Substitutions in a minibinder against an SMP-30/Gluconolactonase/LRE-like protein

The target was an SMP-30/Gluconolactonase/LRE-like region domain-containing protein from Pseudomonadota.

Target sequence: MPVAIDLLPAGVAGLGESPLWDHRSERLYWVDSIAPEILSSDAEGGDVRRWTLEQPVGSIGLASDGLIAALADGFYRFDPESGGVEAIAHPVMAPATRLNDGKADRHGRFLTASMRTGYDDDAGALFRLDADGGWAEIERGVAIGNAISFSPDGATLYFADSLDGHLRRYRYDVESGVIGPREDLVDCREQGSGPDGATVDSEGRIWAALVLAQAVACYSPQGKLLRSIPLPLPFPSCPAFGGPNLDTLYLTSIANSGHRLVADHPDAGRITAIRGLDARGIAEGVYA

Starting binder sequence: MTKKALNVPIAFAAMSVNAAIHSLKVDVPFTEEEERVLDEAMKAVNKGTKLQKSEEQLEEILEILKEMKRKLVKAYEEKEAREKRR

Structure prediction before any mutation:
Amino acid sequence: MPVAIDLLPAGVAGLGESPLWDHRSERLYWVDSIAPEILSSDAEGGDVRRWTLEQPVGSIGLASDGLIAALADGFYRFDPESGGVEAIAHPVMAPATRLNDGKADRHGRFLTASMRTGYDDDAGALFRLDADGGWAEIERGVAIGNAISFSPDGATLYFADSLDGHLRRYRYDVESGVIGPREDLVDCREQGSGPDGATVDSEGRIWAALVLAQAVACYSPQGKLLRSIPLPLPFPSCPAFGGPNLDTLYLTSIANSGHRLVADHPDAGRITAIRGLDARGIAEGVYA
Amino acid sequence: MTKKALNVPIAFAAMSVNAAIHSLKVDVPFTEEEERVLDEAMKAVNKGTKLQKSEEQLEEILEILKEMKRKLVKAYEEKEAREKRR
């Protein structure tokens, strides 16, 4: 079957991020980080819904009663039925940072990385939110935390600082959420970009958005480049598998990220859908 | 670092300088060369193109951008120090 690449009909975001397939409702969610909004649609981009938030939103994940959202200053429950937002926790964060990329692990936790909004390239960190609402800082010294994803068994964490450009690998203790030492798996700069968001398919392959290279790359668990797929829109930001069979790869894109990236393309900020990849995702983890 | 690899650090350095200009709100008089370097780098980023320069030129561009960032940060820290002494 040939690869088919299409744009979803609606749901333009200025700073599109954090696509999330909710297998429980068969809905695609994503965010516009600086509008700020959560958006949703069906698998084909129809029946679009939008919720305006009171803070920038870096990422979203599934939660037992709706969604979890990483807003600029902390973690919140979000109820798509009511639009309600309720605080869970506020990690201690460096000045001039906001929460960014995030992903639920496979054991009821939510990991979120921050990014600098000012000038300090070491201000960002990786945070773990535990099921009881407690939190820990588990990595530090990053400019733009991204690419959070987990192996199928949940025992390997992938992570990146987009400025540094390496896709990293850590052993992840599923019982405690404690990470092992950093290992640099891939220098994504060799494919023309530091990585933005990433996801892992059912075979353990890592799919990473190469934001400055207008492509999505697929790497083996050992860091070998298996595929690079050119994309129709500039600044692809984050992939997620979705659709009823988890075999559609959705990619958000950036139209305007403030004074960092500004696309010169009439369709920038729309979602790309890729079908026919001979790849399937895994149902997203659920924060308790 | 390879010639292709230098374009990625340059792109991020340019984005960082541009963001600092707009977020720190300080008055740093850059030279015409510095302004041209930043403008060319940001145009390349936004168009998805690479700078067509020698490896030595790319290294110099990166250093100019890093120095521009340092100037902005220094000016901001001096401004903050003056305002606290008031």

Every structure, and every gain, loss or lack of change in binding, was computed rather than measured.

The first round introduced p.Val8Ala, and the binder's predicted hold on the target loosened. Val8, in the binder's first helix, had rested against target Arg189, Gly192 and Ser193. The alanine variant could not be placed reliably, perhaps because a lone methyl group was too small to cover that patch. The starting sequence remained the working design.

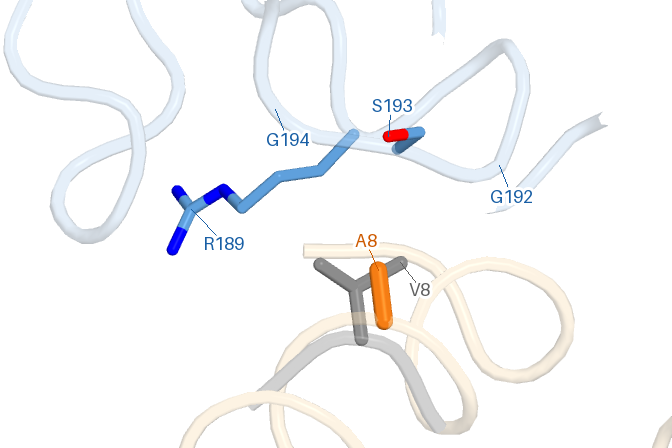
The p.Val8Ala site with target Arg189, Gly192 and Ser193, showing the old side chain in gray, the new one in orange and target residues in blue. Here and below, any dashes link polar atoms that lie close in one sampled model; some don't hold up in repeat predictions, and the text doesn't count them.

Once p.Leu24Phe, p.Asn46Asp, p.Lys47Arg and p.Lys69Phe were combined, binding was expected to fall sharply, and the set was dropped. Binder Leu24 and Lys69 had both leaned on target Tyr119. Lys69, in the third helix, had also hydrogen-bonded to that residue's backbone and formed a salt bridge with target Asp121. Phenylalanine could supply neither polar interaction, but with no dependable model of the complex, blame could not be assigned.

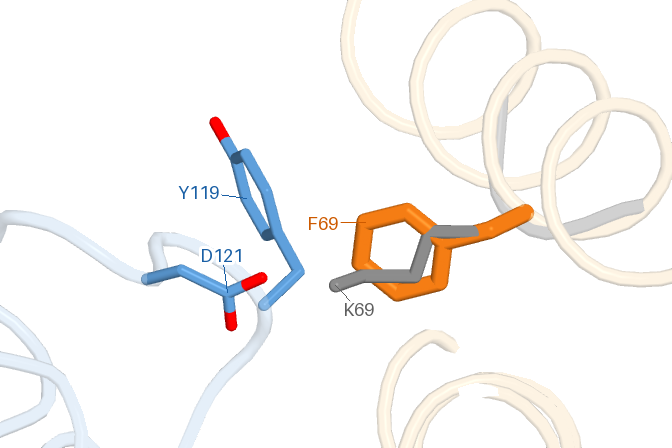
The p.Lys69Phe substitution overlaid on the earlier pose, beside target Tyr119 and Asp121.

As for p.Phe12Thr with p.Ser16Ala, the binder was predicted to bind far more loosely, and neither was kept. In the first helix, Phe12 had lain against target Ser162, Leu163 and Leu212, whereas Ser16 only grazed target Arg116 and Asp121. No convincing arrangement emerged. Losing the large nonpolar ring seemed the likelier cause, although it was not tested alone.

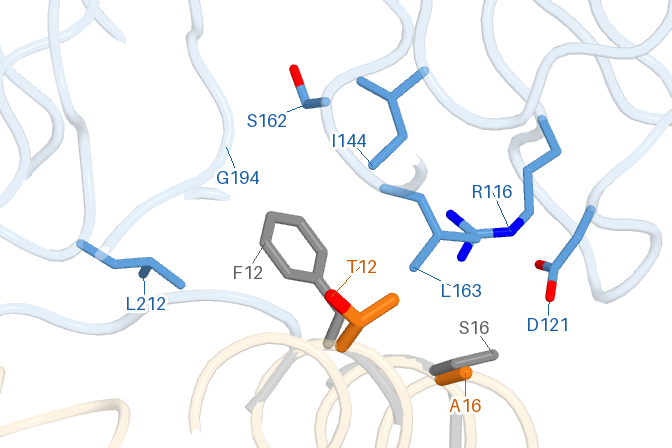
The p.Phe12Thr and p.Ser16Ala substitutions on the earlier pose, with target Arg116, Asp121, Leu163 and Leu212.

With p.Phe12Tyr, the modelled hold tightened greatly, and this variant became the working design. Tyrosine preserved the packing against target Ser162, Leu163 and Leu212 and extended it to Gly194. Its ring presumably still suited the leucines, while the hydroxyl added reach and a polar tip, though no new hydrogen bond was identified.

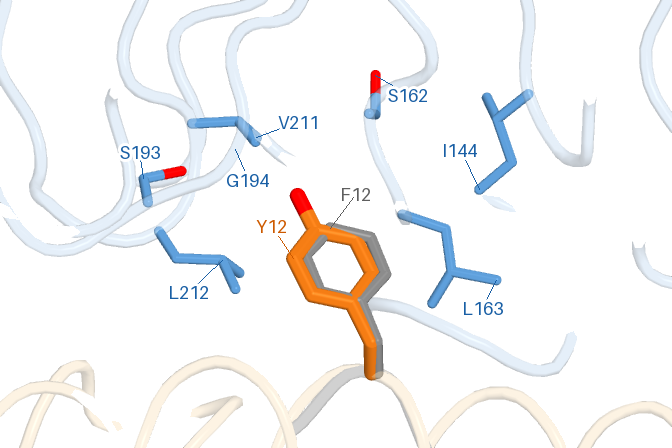
The p.Phe12Tyr site among target Ser162, Leu163, Gly194 and Leu212.

When p.Val8Met, p.Tyr12His, p.Asn18Glu and p.Val45Ile were made together, expected binding dropped far below that of the working design, which was retained. Binder Asn18 had only brushed target His259, and Val45 had made similarly light contact with target Leu212, Phe235 and Leu261. Suspicion therefore fell on the more closely packed positions 8 and 12, but the complex was too uncertain to confirm it.

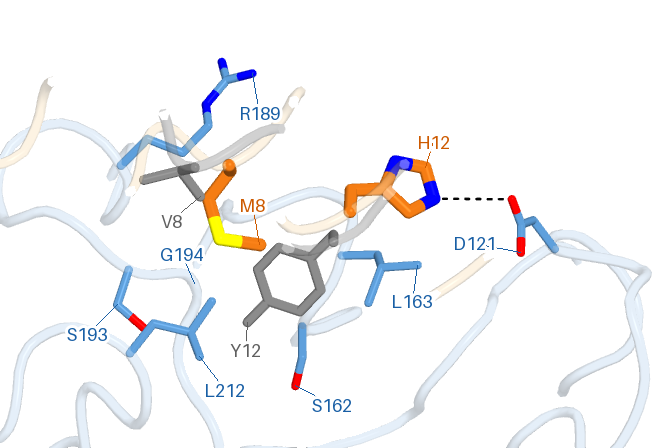
The p.Tyr12His and p.Val8Met sites with target Leu163, Arg189, Ser193 and Leu212.

For p.Ala19Gly, p.Val45Leu, p.Asn46Glu and p.Glu77Lys, the prediction was much looser binding, and the group was discarded. Binder Ala19 had sat against target Arg260, and Asn46, in the second helix, had hydrogen-bonded to the backbone of target Val262. Glycine may have removed packing and destabilized the first helix, and the glutamate side chain could not donate a hydrogen bond as an amide can. Without a trustworthy placement, both ideas remained conjecture.

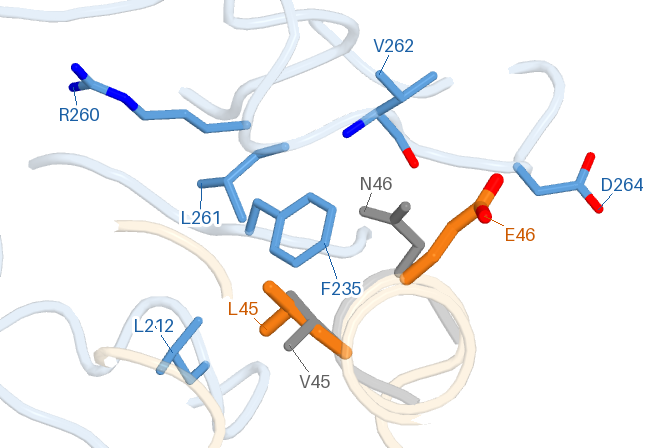
The p.Val45Leu and p.Asn46Glu sites with target Phe235, Leu261 and Val262.

With p.Tyr12Gln, the computed hold loosened, so tyrosine stayed. Glutamine formed hydrogen bonds to the backbone of target Ser162 and Leu163 and still lay against Leu163, but gave up the packing with Ser162, Gly194 and Leu212. The new polar bonds apparently did not repay the loss of tyrosine's broad contact surface.

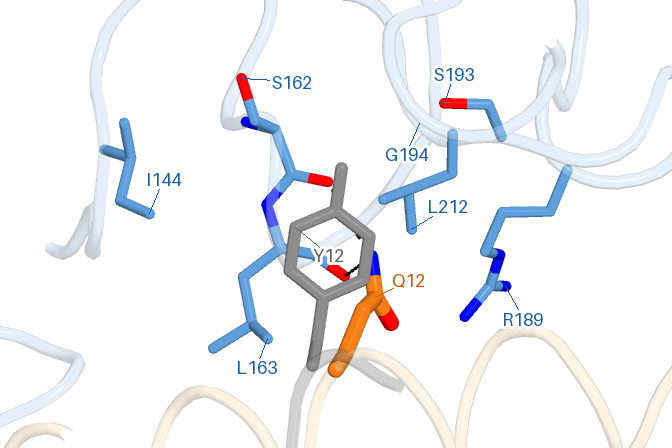
The p.Tyr12Gln site with target Ser162, Leu163, Gly194 and Leu212.

Once p.Ala5Lys, p.Tyr12Trp, p.Asn46Arg and p.Val73Ile were introduced, binding was expected to decrease steeply, and none was carried forward. This round disturbed binder Tyr12, the bond from binder Asn46 to target Val262, and the packing of binder Val73 against target Tyr119. Tryptophan may have been too bulky, but the variant had no well-defined bound position and the effects could not be separated.

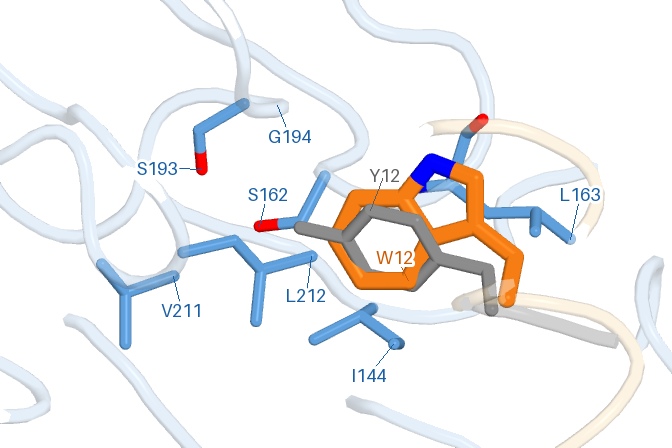
The p.Tyr12Trp substitution overlaid on the earlier pose, among target Ile144, Leu163, Gly194 and Leu212.

In the case of p.Lys4Ala, p.Ala19Asn, p.Thr49Arg and p.Glu80Leu, the variant was predicted to bind about as well as the working design and did not replace it. Binder Asn19 rested against target Arg260 as alanine had, while positions 4, 49 and 80 made no lasting contact before or after. A salt bridge appeared between binder Lys47 and target Asp264 without evident net benefit.

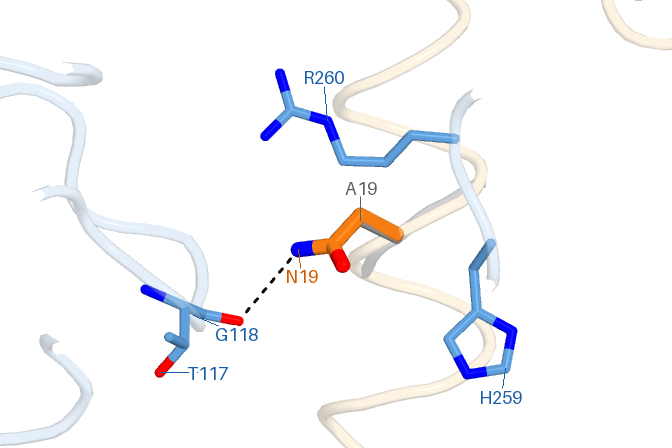
The p.Ala19Asn site with target Thr117, Gly118, His259 and Arg260.

With p.Val8Arg, the predicted hold loosened severely, and valine was retained. No reliable complex was obtained, but a long, positive side chain would plausibly crowd target Gly192 and Ser193 and repel Arg189. Together with the alanine result, this suggested a site suited to a nonpolar group of moderate size.

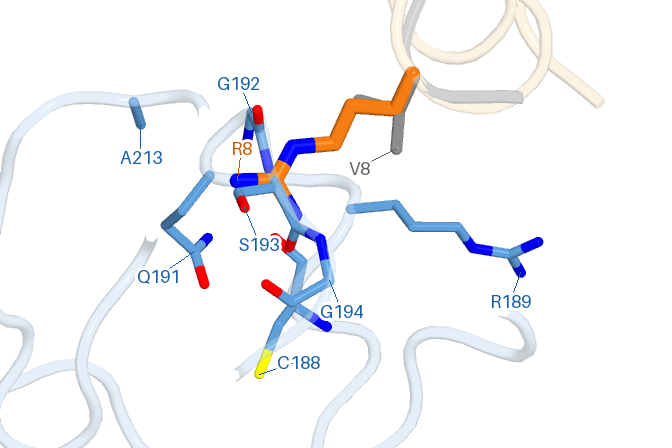
The p.Val8Arg substitution on the earlier pose, beside target Arg189, Gly192 and Ser193.

When p.Lys4Val was paired with p.Ala19Asn, binding was expected to increase, and both entered the working design. Binder Val4 lightly touched the target from Arg189 to Gly192, where lysine had made no stable contact. Asn19 stayed against target Arg260 and added a hydrogen bond to the Thr117 backbone. Elsewhere, binder Ala5 met target Arg189, binder Lys50 bonded to the target's Gly192 backbone, and binder Tyr12 exchanged target Gly194 for Ile144. Because Asn19 had also appeared in a neutral round, the gain may have depended on Val4 or on the combination.

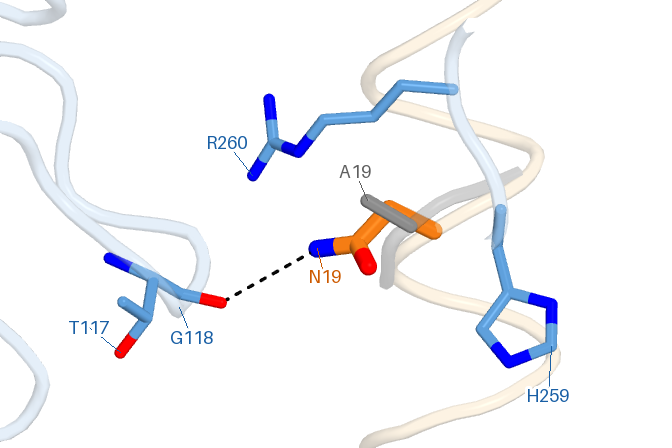
The p.Ala19Asn site in this variant, with target Thr117, Gly118 and Arg260.

As for p.Ala5Glu with p.Tyr12His, modelled binding was far looser, and the pair was rejected. Binder Glu5 lost alanine's contact with target Arg189, despite their opposite charges. His12 bonded to the backbone of target Leu163 and stayed against that residue, but no longer packed with Ile144, Ser162 or Leu212. Binder Val8 also lost target Ser193, and binder Lys50 lost target Gly192, although Asn19 gained a bond to the target's Gly118 backbone. As with glutamine, reduced packing at position 12 was a plausible contributor.

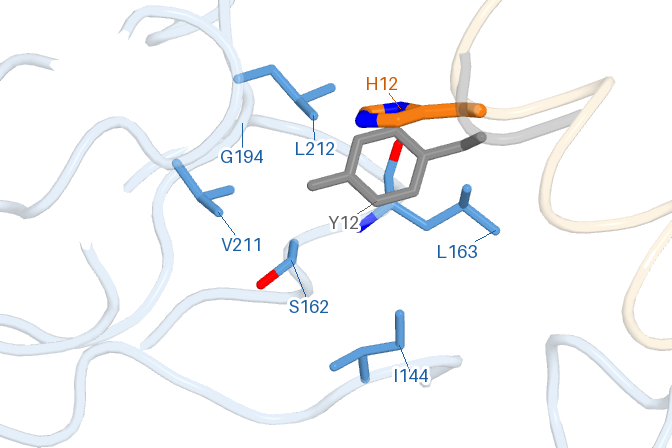
The p.Tyr12His site among target Ile144, Ser162, Leu163 and Leu212.

With p.Pro9Met, p.Asp27Asn, p.Gln57Glu and p.Glu80Leu, the computed hold tightened, and all were adopted. Only Met9 reached the target, skimming Arg189. Binder Thr2 gained contact with target Glu190, Tyr12 regained target Gly194, and Asn19 traded its packing against target Arg260 for a bond to the Gly118 backbone. Binder Lys50 lost contacts with target Gly192 and Leu212. Removing proline may have let the first helix settle differently, but the contacts did not clearly explain the gain.

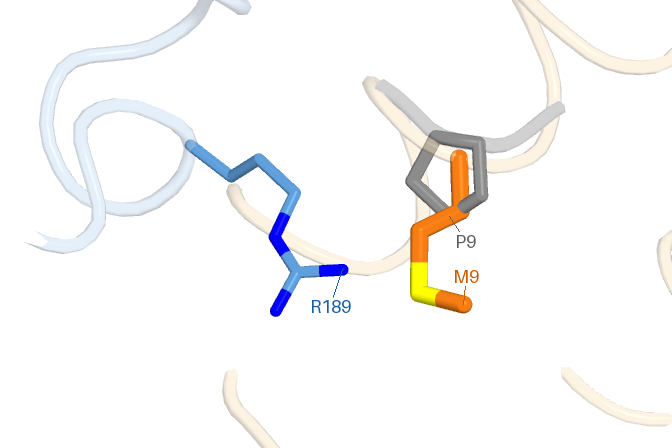
The p.Pro9Met site beside target Arg189.

Once p.Val4Trp and p.Val8Gln were combined, binding was expected to fall far below that of the working design, and both were set aside. Binder Val4 had skirted target Arg189, Glu190 and Gly192, next to the patch covered by Val8. The variant could not be positioned with any certainty. A bulky ring, a polar replacement for Val8, or both may have spoiled that close approach.

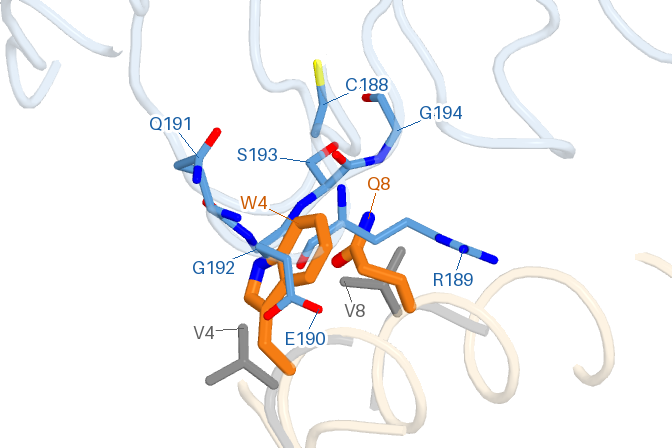
The p.Val8Gln and p.Val4Trp substitutions on the earlier pose, with target Arg189, Glu190, Gly192 and Ser193.

The best design carried p.Lys4Val, p.Pro9Met, p.Phe12Tyr, p.Ala19Asn, p.Asp27Asn, p.Gln57Glu and p.Glu80Leu. It was predicted to bind far better than the start, through a confidently modelled interface.

Final binder sequence: MTKVALNVMIAYAAMSVNNAIHSLKVNVPFTEEEERVLDEAMKAVNKGTKLQKSEEELEEILEILKEMKRKLVKAYEEKLAREKRR

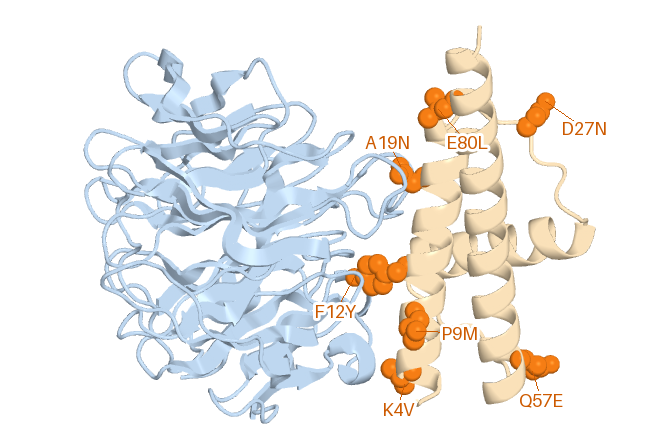
The whole final complex, with the target in pale blue, the binder in pale orange and side chains that differ from the start as orange spheres.

The predictions most clearly favored tyrosine at binder position 12, spanning target Ser162, Leu163, Gly194 and Leu212, and a compact, nonpolar valine at position 8, against target Arg189, Gly192 and Ser193. Binder Val4, Met9 and Asn19, whose amide suited the target backbone at Thr117 and Gly118, were favored only in combinations.

The remaining contacts were never tested singly. Nonpolar binder Met15 lay against target Leu212, Arg260 and Leu261, small Ala5 met target Arg189, and binder Leu24, Val73 and Tyr76 gathered around target Tyr119. Among the binder's polar residues, Thr2 engaged target Glu190, Asn18 and His22 met target His259, Asn46 bonded to target Val262, and Lys69 linked target Tyr119 and Asp121. The predictions favored keeping this framework while avoiding alanine or arginine at position 8 and any exchange of Tyr12's broad packing for backbone hydrogen bonds.